# Side-chain substitutions in a minibinder against a pectinesterase inhibitor domain

A phenylalanine projected from one helix of the target, a pectinesterase inhibitor domain-containing protein from Brassicaceae. Beside it lay leucines and isoleucines, bordered by basic residues on one side and acidic residues on the other. A 77-residue minibinder met this surface with two helices.

Target sequence: MKGLASISLDATTKKFNVTLTYYISVLKNVRGRVDFERYGTCIEEYGAAVDRFLPAVKADLKAKKYPEAMSEMKDVVAKPGYCEDQFAGESPVTARNKAVHDIADMTADIIKTL

Starting binder sequence: DDDDDDEDDDEDRSRRDRRLLRIFVIVLKYMIAELARKQRELAENPGDEELREEVRELIQDISDFIDLAIEMLRDPD

Backbone model:
Amino acid sequence: MKGLASISLDATTKKFNVTLTYYISVLKNVRGRVDFERYGTCIEEYGAAVDRFLPAVKADLKAKKYPEAMSEMKDVVAKPGYCEDQFAGESPVTARNKAVHDIADMTADIIKTL
Amino acid sequence: DDDDDDEDDDEDRSRRDRRLLRIFVIVLKYMIAELARKQRELAENPGDEELREEVRELIQDISDFIDLAIEMLRDPD
């Protein structure tokens, strides 16, 4: 289970990074303020996961601080939803956000077993 | 939640301007980090003309993005 948590966390981190890069590429080309703020929030939320929460989960798992790792991982799981909410039901990125959420949620389920 | 009240319009604009600026700073941070990475790679491979052009293009992208920030803050629809 510990090895599986590490593998799953690495896959989740990669998926967050790829998705963050995609949102940056879209934002550089938007022309309207509404879309700029929508993708901007997505970059903010995914960026926080990549820069702060996912590294904290990794460090806390290594230190065997499982309650702390779980708390941080729950924050990660929430980020795709915060991005999705910006589109008020008009999201062109629902499939992307769902894919990231599902892999993050799987990692949280694995951590819960520790 | 009084955001629809006329009395709150100035605070809503100010909050939106701060949010826009925060977004620009975050995106610029990632663009600058990518530029730094490419510059380090170019230092390791100084004859790589394709990488050199990518660096030049990214510098232009950053300049264009700053121009976008100025435009959006000037006219906060």

All structures and outcomes described here were model predictions, and none was checked by experiment. Each candidate carried two substitutions in the binder and was compared with the parent, the best design up to that point.

## The charged rim and neighboring side chains

Upon D61A and D75P, the complex was predicted to form less readily, and the parent was kept. Asp61, on the binder's second helix, had formed a salt bridge with target Lys28, which alanine only grazed. Loop position 75 made no lasting contact as either residue. The lost charge pair was the likelier cause, although proline could also have constrained the backbone.

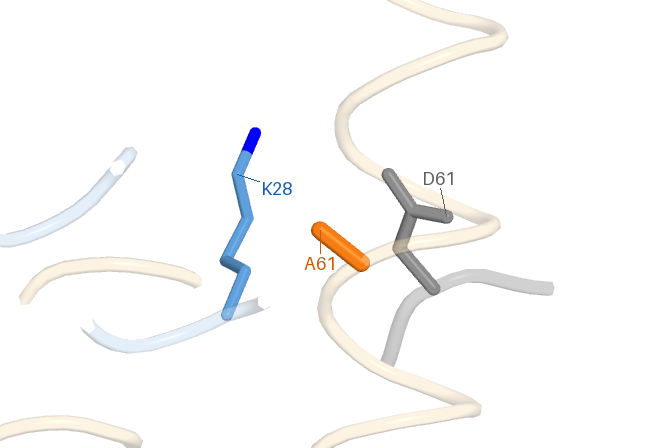
D61A beside target Lys28, with the old side chain in gray, the new one in orange and target residues in blue. Only one of the repeated predictions is pictured each time, with dashes for its possible hydrogen bonds; the discussion ignores those that don't recur across predictions.

After R19N and F24M, the binder was expected to bind much as before, so neither was retained. On the first helix, Arg19 had paired with target Glu37 and hydrogen-bonded to target Thr41; the shorter asparagine hardly reached the glutamate. Met24 gave up the faint contact of Phe24 with target Phe36. These interactions therefore appeared dispensable in this combination.

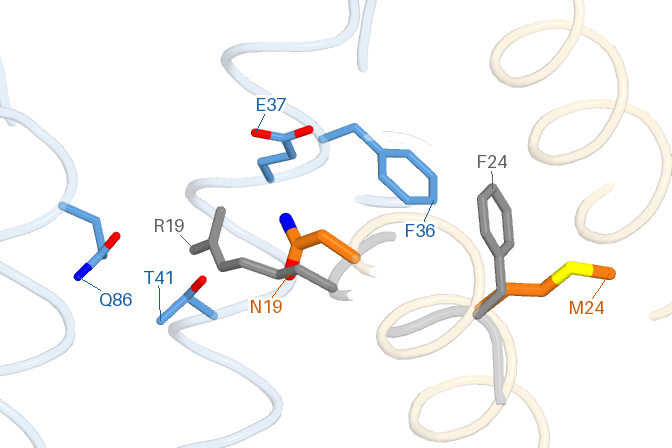
R19N and F24M with target Phe36, Glu37, Thr41 and Gln86.

I23L with M72Q was predicted to leave the binder holding the target less tightly, and the pair was dropped. Ile23 had lain against target Phe36, Glu37 and Gly40, whereas leucine missed the phenylalanine. Gln72 likewise lost methionine's contact with that ring, though it made a backbone hydrogen bond with target Arg33. Both substitutions withdrew nonpolar cover from Phe36, a plausible shared cause.

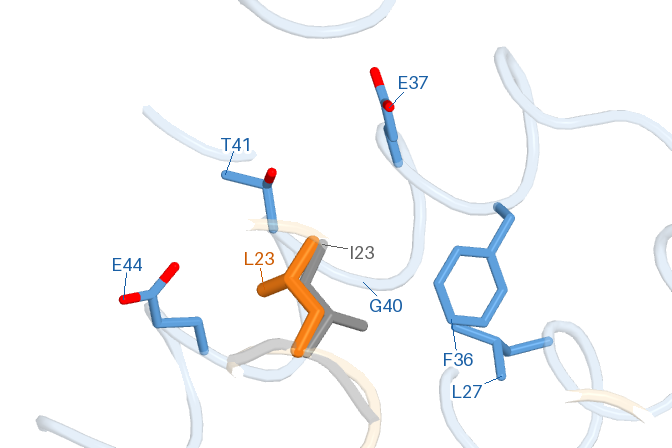
I23L with nearby target residues, including Phe36, Glu37 and Gly40.

Modelled engagement of the target by the R16Q/K29R variant was essentially unchanged, and the parent stayed. Glutamine removed the positive charge that Arg16 had held against target Arg33 but formed no lasting contact itself. Arg29 kept the charge of Lys29 yet lost its salt bridge to target Asp51. Relieved repulsion may have offset the lost bridge, or both may have mattered little.

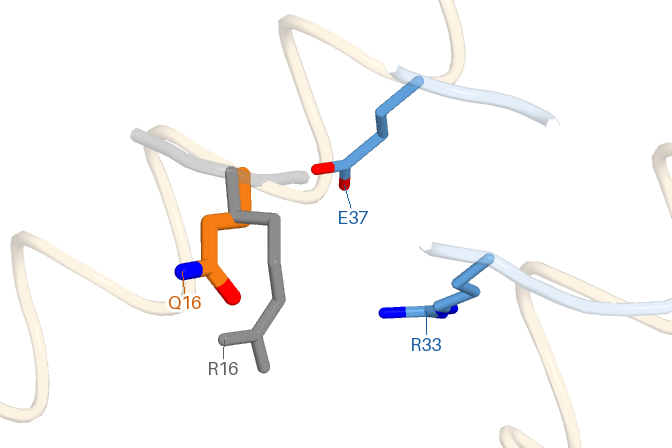
R16Q near target Arg33 and Glu37.

R19M with L20I was predicted to be about equivalent to the parent and was not taken forward. Met19 rested against target Glu37 without arginine's salt bridge or its hydrogen bond to target Thr41. Ile20 preserved leucine's contacts with target Arg33 and Phe36 but not Glu37. Again, losing the charge at position 19 carried no evident net cost.

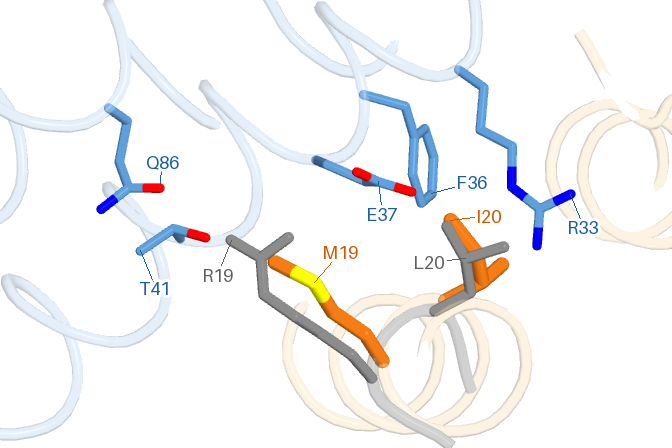
L20I and R19M with target Arg33, Phe36, Glu37, Thr41 and Gln86.

## The nonpolar center

Once Y30D and F65L were introduced, the binder was expected to bind more loosely, and both were set aside. Tyr30 had spanned target Leu20, Ile24, Ile43, Gly47 and Asp51, hydrogen-bonding to the last. Aspartate instead paired with target Lys28, and the binder shifted position. Leu65 kept phenylalanine's contact with target Phe36 but lost target Leu27. Replacing a broad aromatic side chain with a short acid, beside an acidic target residue, seemed the larger disturbance.

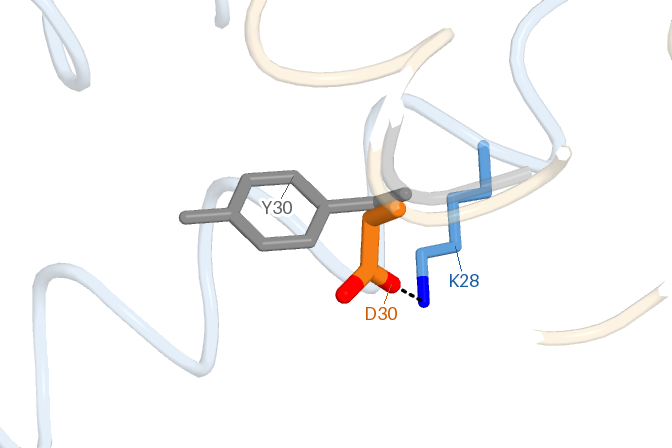
Y30D near target Lys28, with the old binder superposed on the new pose.

Upon L20F and V27N, computed complex formation became less favorable, leaving the parent in place. Phe20 still met target Arg33 and Phe36 but no longer Glu37. Asn27, like valine, lay against target Leu27 and Ile43, where its amide had no evident hydrogen-bond partner. Burying that polar group was probably costly, though the bulk of Phe20 may have contributed.

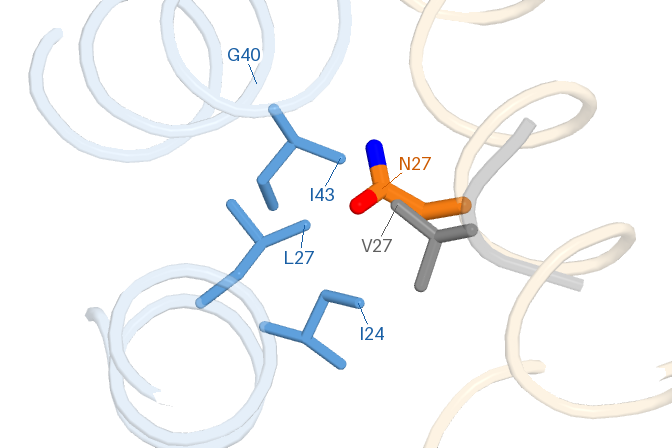
V27N among target Ile24, Leu27, Gly40 and Ile43.

After F65I and L68E, the binder was predicted to bind more loosely, and neither was kept. On the second helix, Phe65 had contacted target Leu27 and Phe36, and Leu68 had also met Phe36. Ile65 only skimmed this patch, while Glu68 lay loosely by target Gly32. The decline was consistent with thinner packing around the target's aromatic ring.

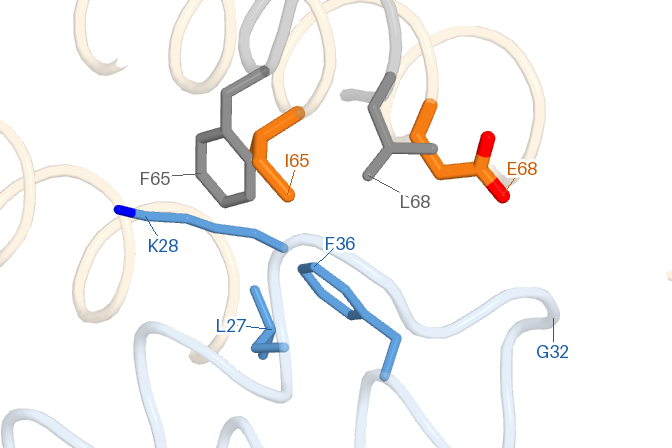
F65I and L68E with target Leu27, Lys28, Gly32 and Phe36.

## Around target Arg33 and Phe36

R16S with D75N was expected to leave the binder holding the target more tightly, and this candidate became the parent. Serine ended the close approach of Arg16 to the like-charged target Arg33 and hydrogen-bonded to target Glu37. Position 75 still made no lasting contact. Because glutamine had also removed the charge without a net gain, serine's hydrogen bond may have made the difference, although neither substitution was tested alone.

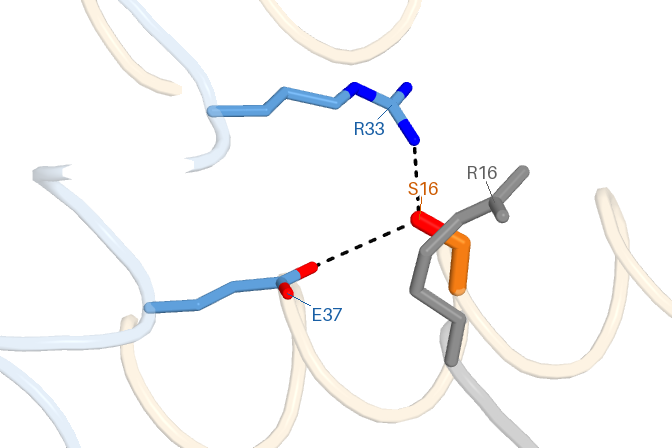
R16S with target Arg33 and Glu37.

Predicted engagement by the L68N/E71F variant persisted at about the parent's level, and it was not adopted. In this parent, Leu68 only brushed target Leu27, Lys28, Val30 and Phe36; asparagine hydrogen-bonded to the backbone of Val30, in a target loop. Position 71 had no lasting contact before or after. Elsewhere, binder Lys29 lost its bridge to target Asp51, perhaps offsetting the new bond.

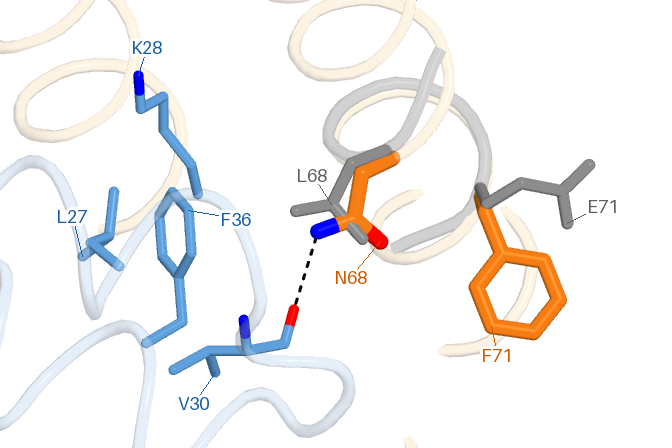
L68N and E71F with target Leu27, Lys28, Val30 and Phe36.

F24K with P76G was computed to be far weaker than the parent and was discarded. Lys24 pressed against target Phe36, which phenylalanine had only grazed, and binder Ile23 lost contact with target Glu37. Loop position 76 remained marginal to target Arg33. A charge beside the nonpolar patch or a more flexible tail could have been unfavorable, but the contacts did not explain so large a drop.

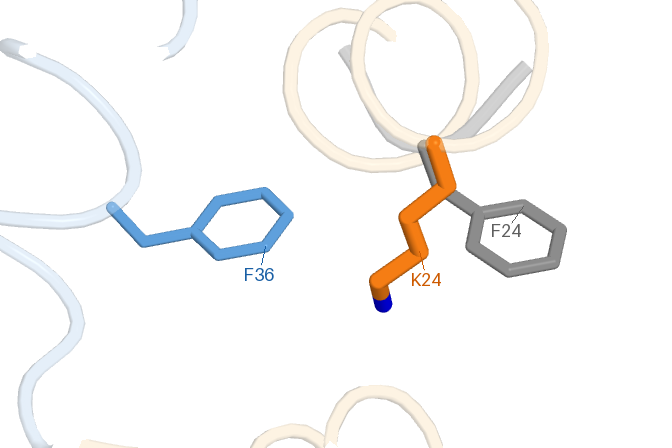
F24K beside target Phe36.

Once F65Y and M72V were introduced, the binder was predicted to bind far more loosely, and the parent was retained. Phe65 had contacted target Leu27 and Phe36, while Met72 had covered Phe36 and made a backbone hydrogen bond with target Arg33. The candidate could not be placed reliably on the target, so its contacts were unknown. A hydroxyl in a nonpolar site and valine's shorter reach were both possible liabilities.

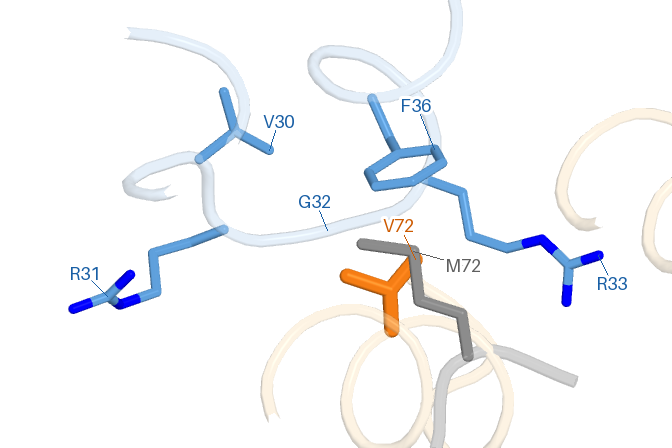
M72V with target Val30, Arg31, Gly32, Arg33 and Phe36.

Upon L20I and L68N, the modelled complex formed more readily, and both passed into a new parent. Leu20 had by then contacted only target Phe36, whereas isoleucine also reached Arg33 and Glu37. Asn68 again replaced loose contacts with a hydrogen bond to the backbone of target Val30. Each substitution had earlier appeared in a neutral pair, so the benefit apparently depended on the accompanying residues.

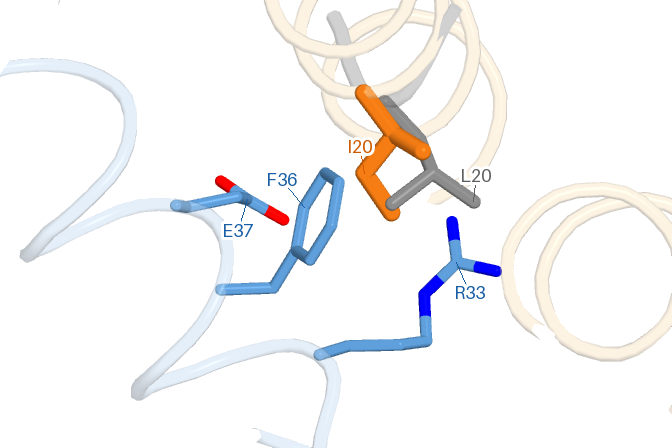
L20I against target Arg33, Phe36 and Glu37.

## The acidic flank and the edges of the patch

After R19M and R22F, the binder was expected to bind about as before, and the parent stood. Met19 stayed against target Glu37 but gave up arginine's salt bridge and its hydrogen bonds to target Thr41 and Gln86. Phe22 lay against target Glu44, with which Arg22 had formed a salt bridge. Such charge pairs may have been worth little because water competed for them.

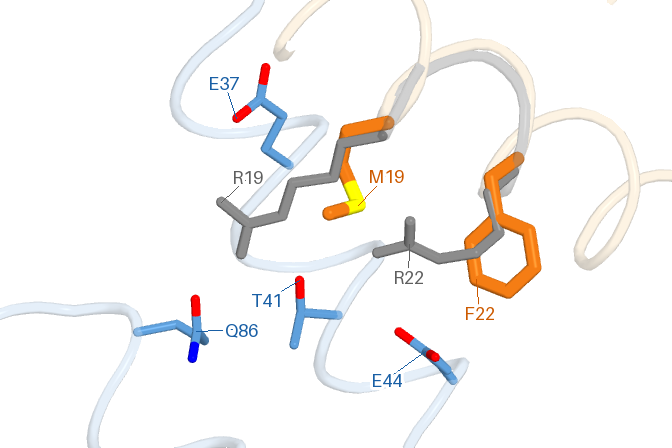
R19M and R22F with target Glu37, Thr41, Glu44 and Gln86.

R22K with N68L was predicted to leave the binder holding the target about as tightly, and was not carried forward. Lysine preserved the salt bridge to target Glu44. The restored Leu68 exchanged the hydrogen bond to target Val30 for packing against target Lys28. Position 68 thus seemed to accept either interaction, hinting that Ile20 had supplied more of the earlier gain.

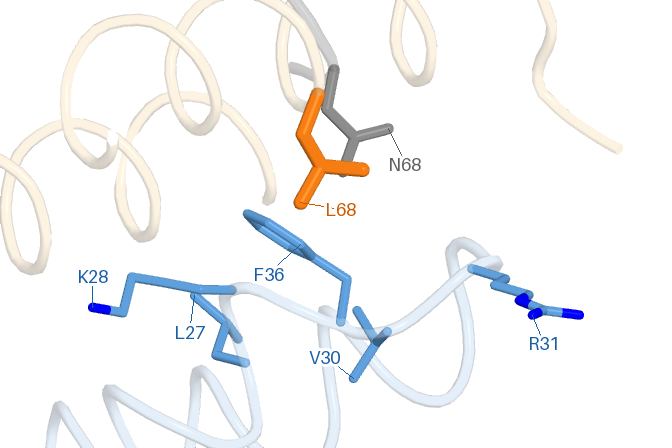
N68L with target Leu27, Lys28, Val30, Arg31 and Phe36.

Computed engagement by the R13N/D17L variant waned, and the parent was kept. On the first helix, Asn13 replaced an arginine close to target Arg33 and hydrogen-bonded to that residue, an apparently favorable exchange. Leu17, however, merely rested against Arg33, which Asp17 had held in a salt bridge. Loss of the complementary charge was the more plausible cause.

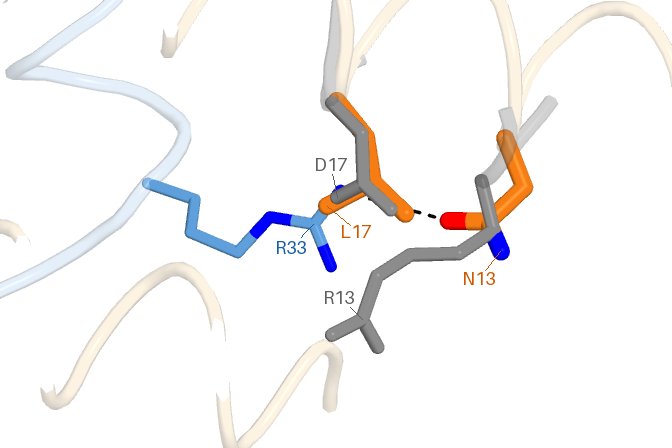
R13N and D17L around target Arg33.

F24T with F65L was predicted to be stronger than the parent and replaced it. Thr24, like phenylalanine, only grazed target Phe36. Leu65 kept its contact with that ring but lost target Leu27. Elsewhere, binder Tyr30 gained a hydrogen bond to the backbone of target Gly47, and binder Asp61 settled against target Lys28. Smaller side chains may have allowed closer seating, though their separate effects were unresolved. The result also pointed to Y30D as the main liability in the earlier candidate containing F65L.

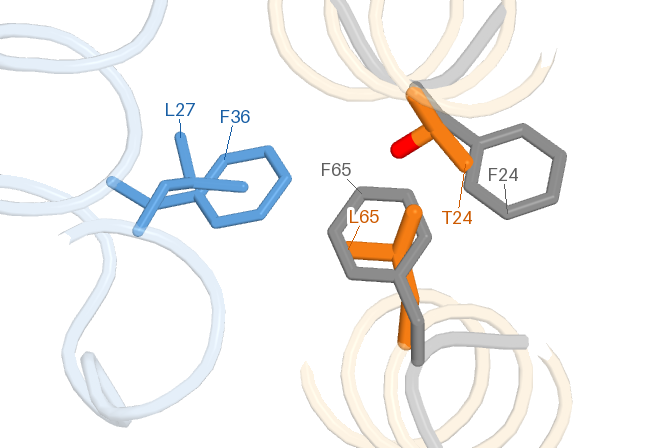
F65L and F24T with target Leu27 and Phe36.

## The assembled interface

That candidate was the best overall, combining R16S, L20I, F24T, F65L, L68N and D75N. Its interface was confidently modelled, and it was predicted to bind far better than the starting design.

Final binder sequence: DDDDDDEDDDEDRSRSDRRILRITVIVLKYMIAELARKQRELAENPGDEELREEVRELIQDISDLIDNAIEMLRNPD

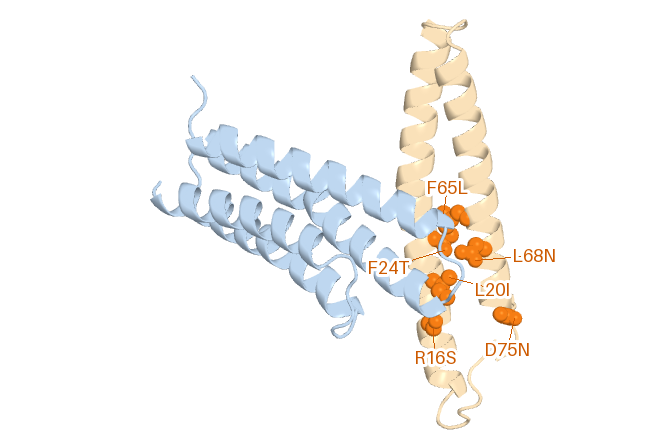
The final complex, with the target in pale blue, the binder in pale orange and side chains differing from the start as orange spheres.

The predictions favored nonpolar cover around target Phe36, supplied by binder Ile20, Ile23, Leu65 and Met72. They also favored a small hydrophobic residue at binder position 27, against target Leu27 and Ile43, and tyrosine at position 30, combining broad packing with hydrogen bonds to target Gly47 and Asp51.

At the rim, the favored designs kept acidic binder residues at positions 17 and 61, opposite target Arg33 and Lys28, and placed a small hydrogen-bonding residue at position 16. Binder positions 19, 22 and 29 appeared more tolerant, and position 68 accepted leucine or asparagine.

Because substitutions came in pairs, the features to avoid remained inferences. The predictions disfavored candidates with asparagine at binder position 27, aspartate at 30, lysine at 24, tyrosine or isoleucine at 65, or glutamine or valine at 72, along with those that lost either acidic partner or stripped packing from target Phe36.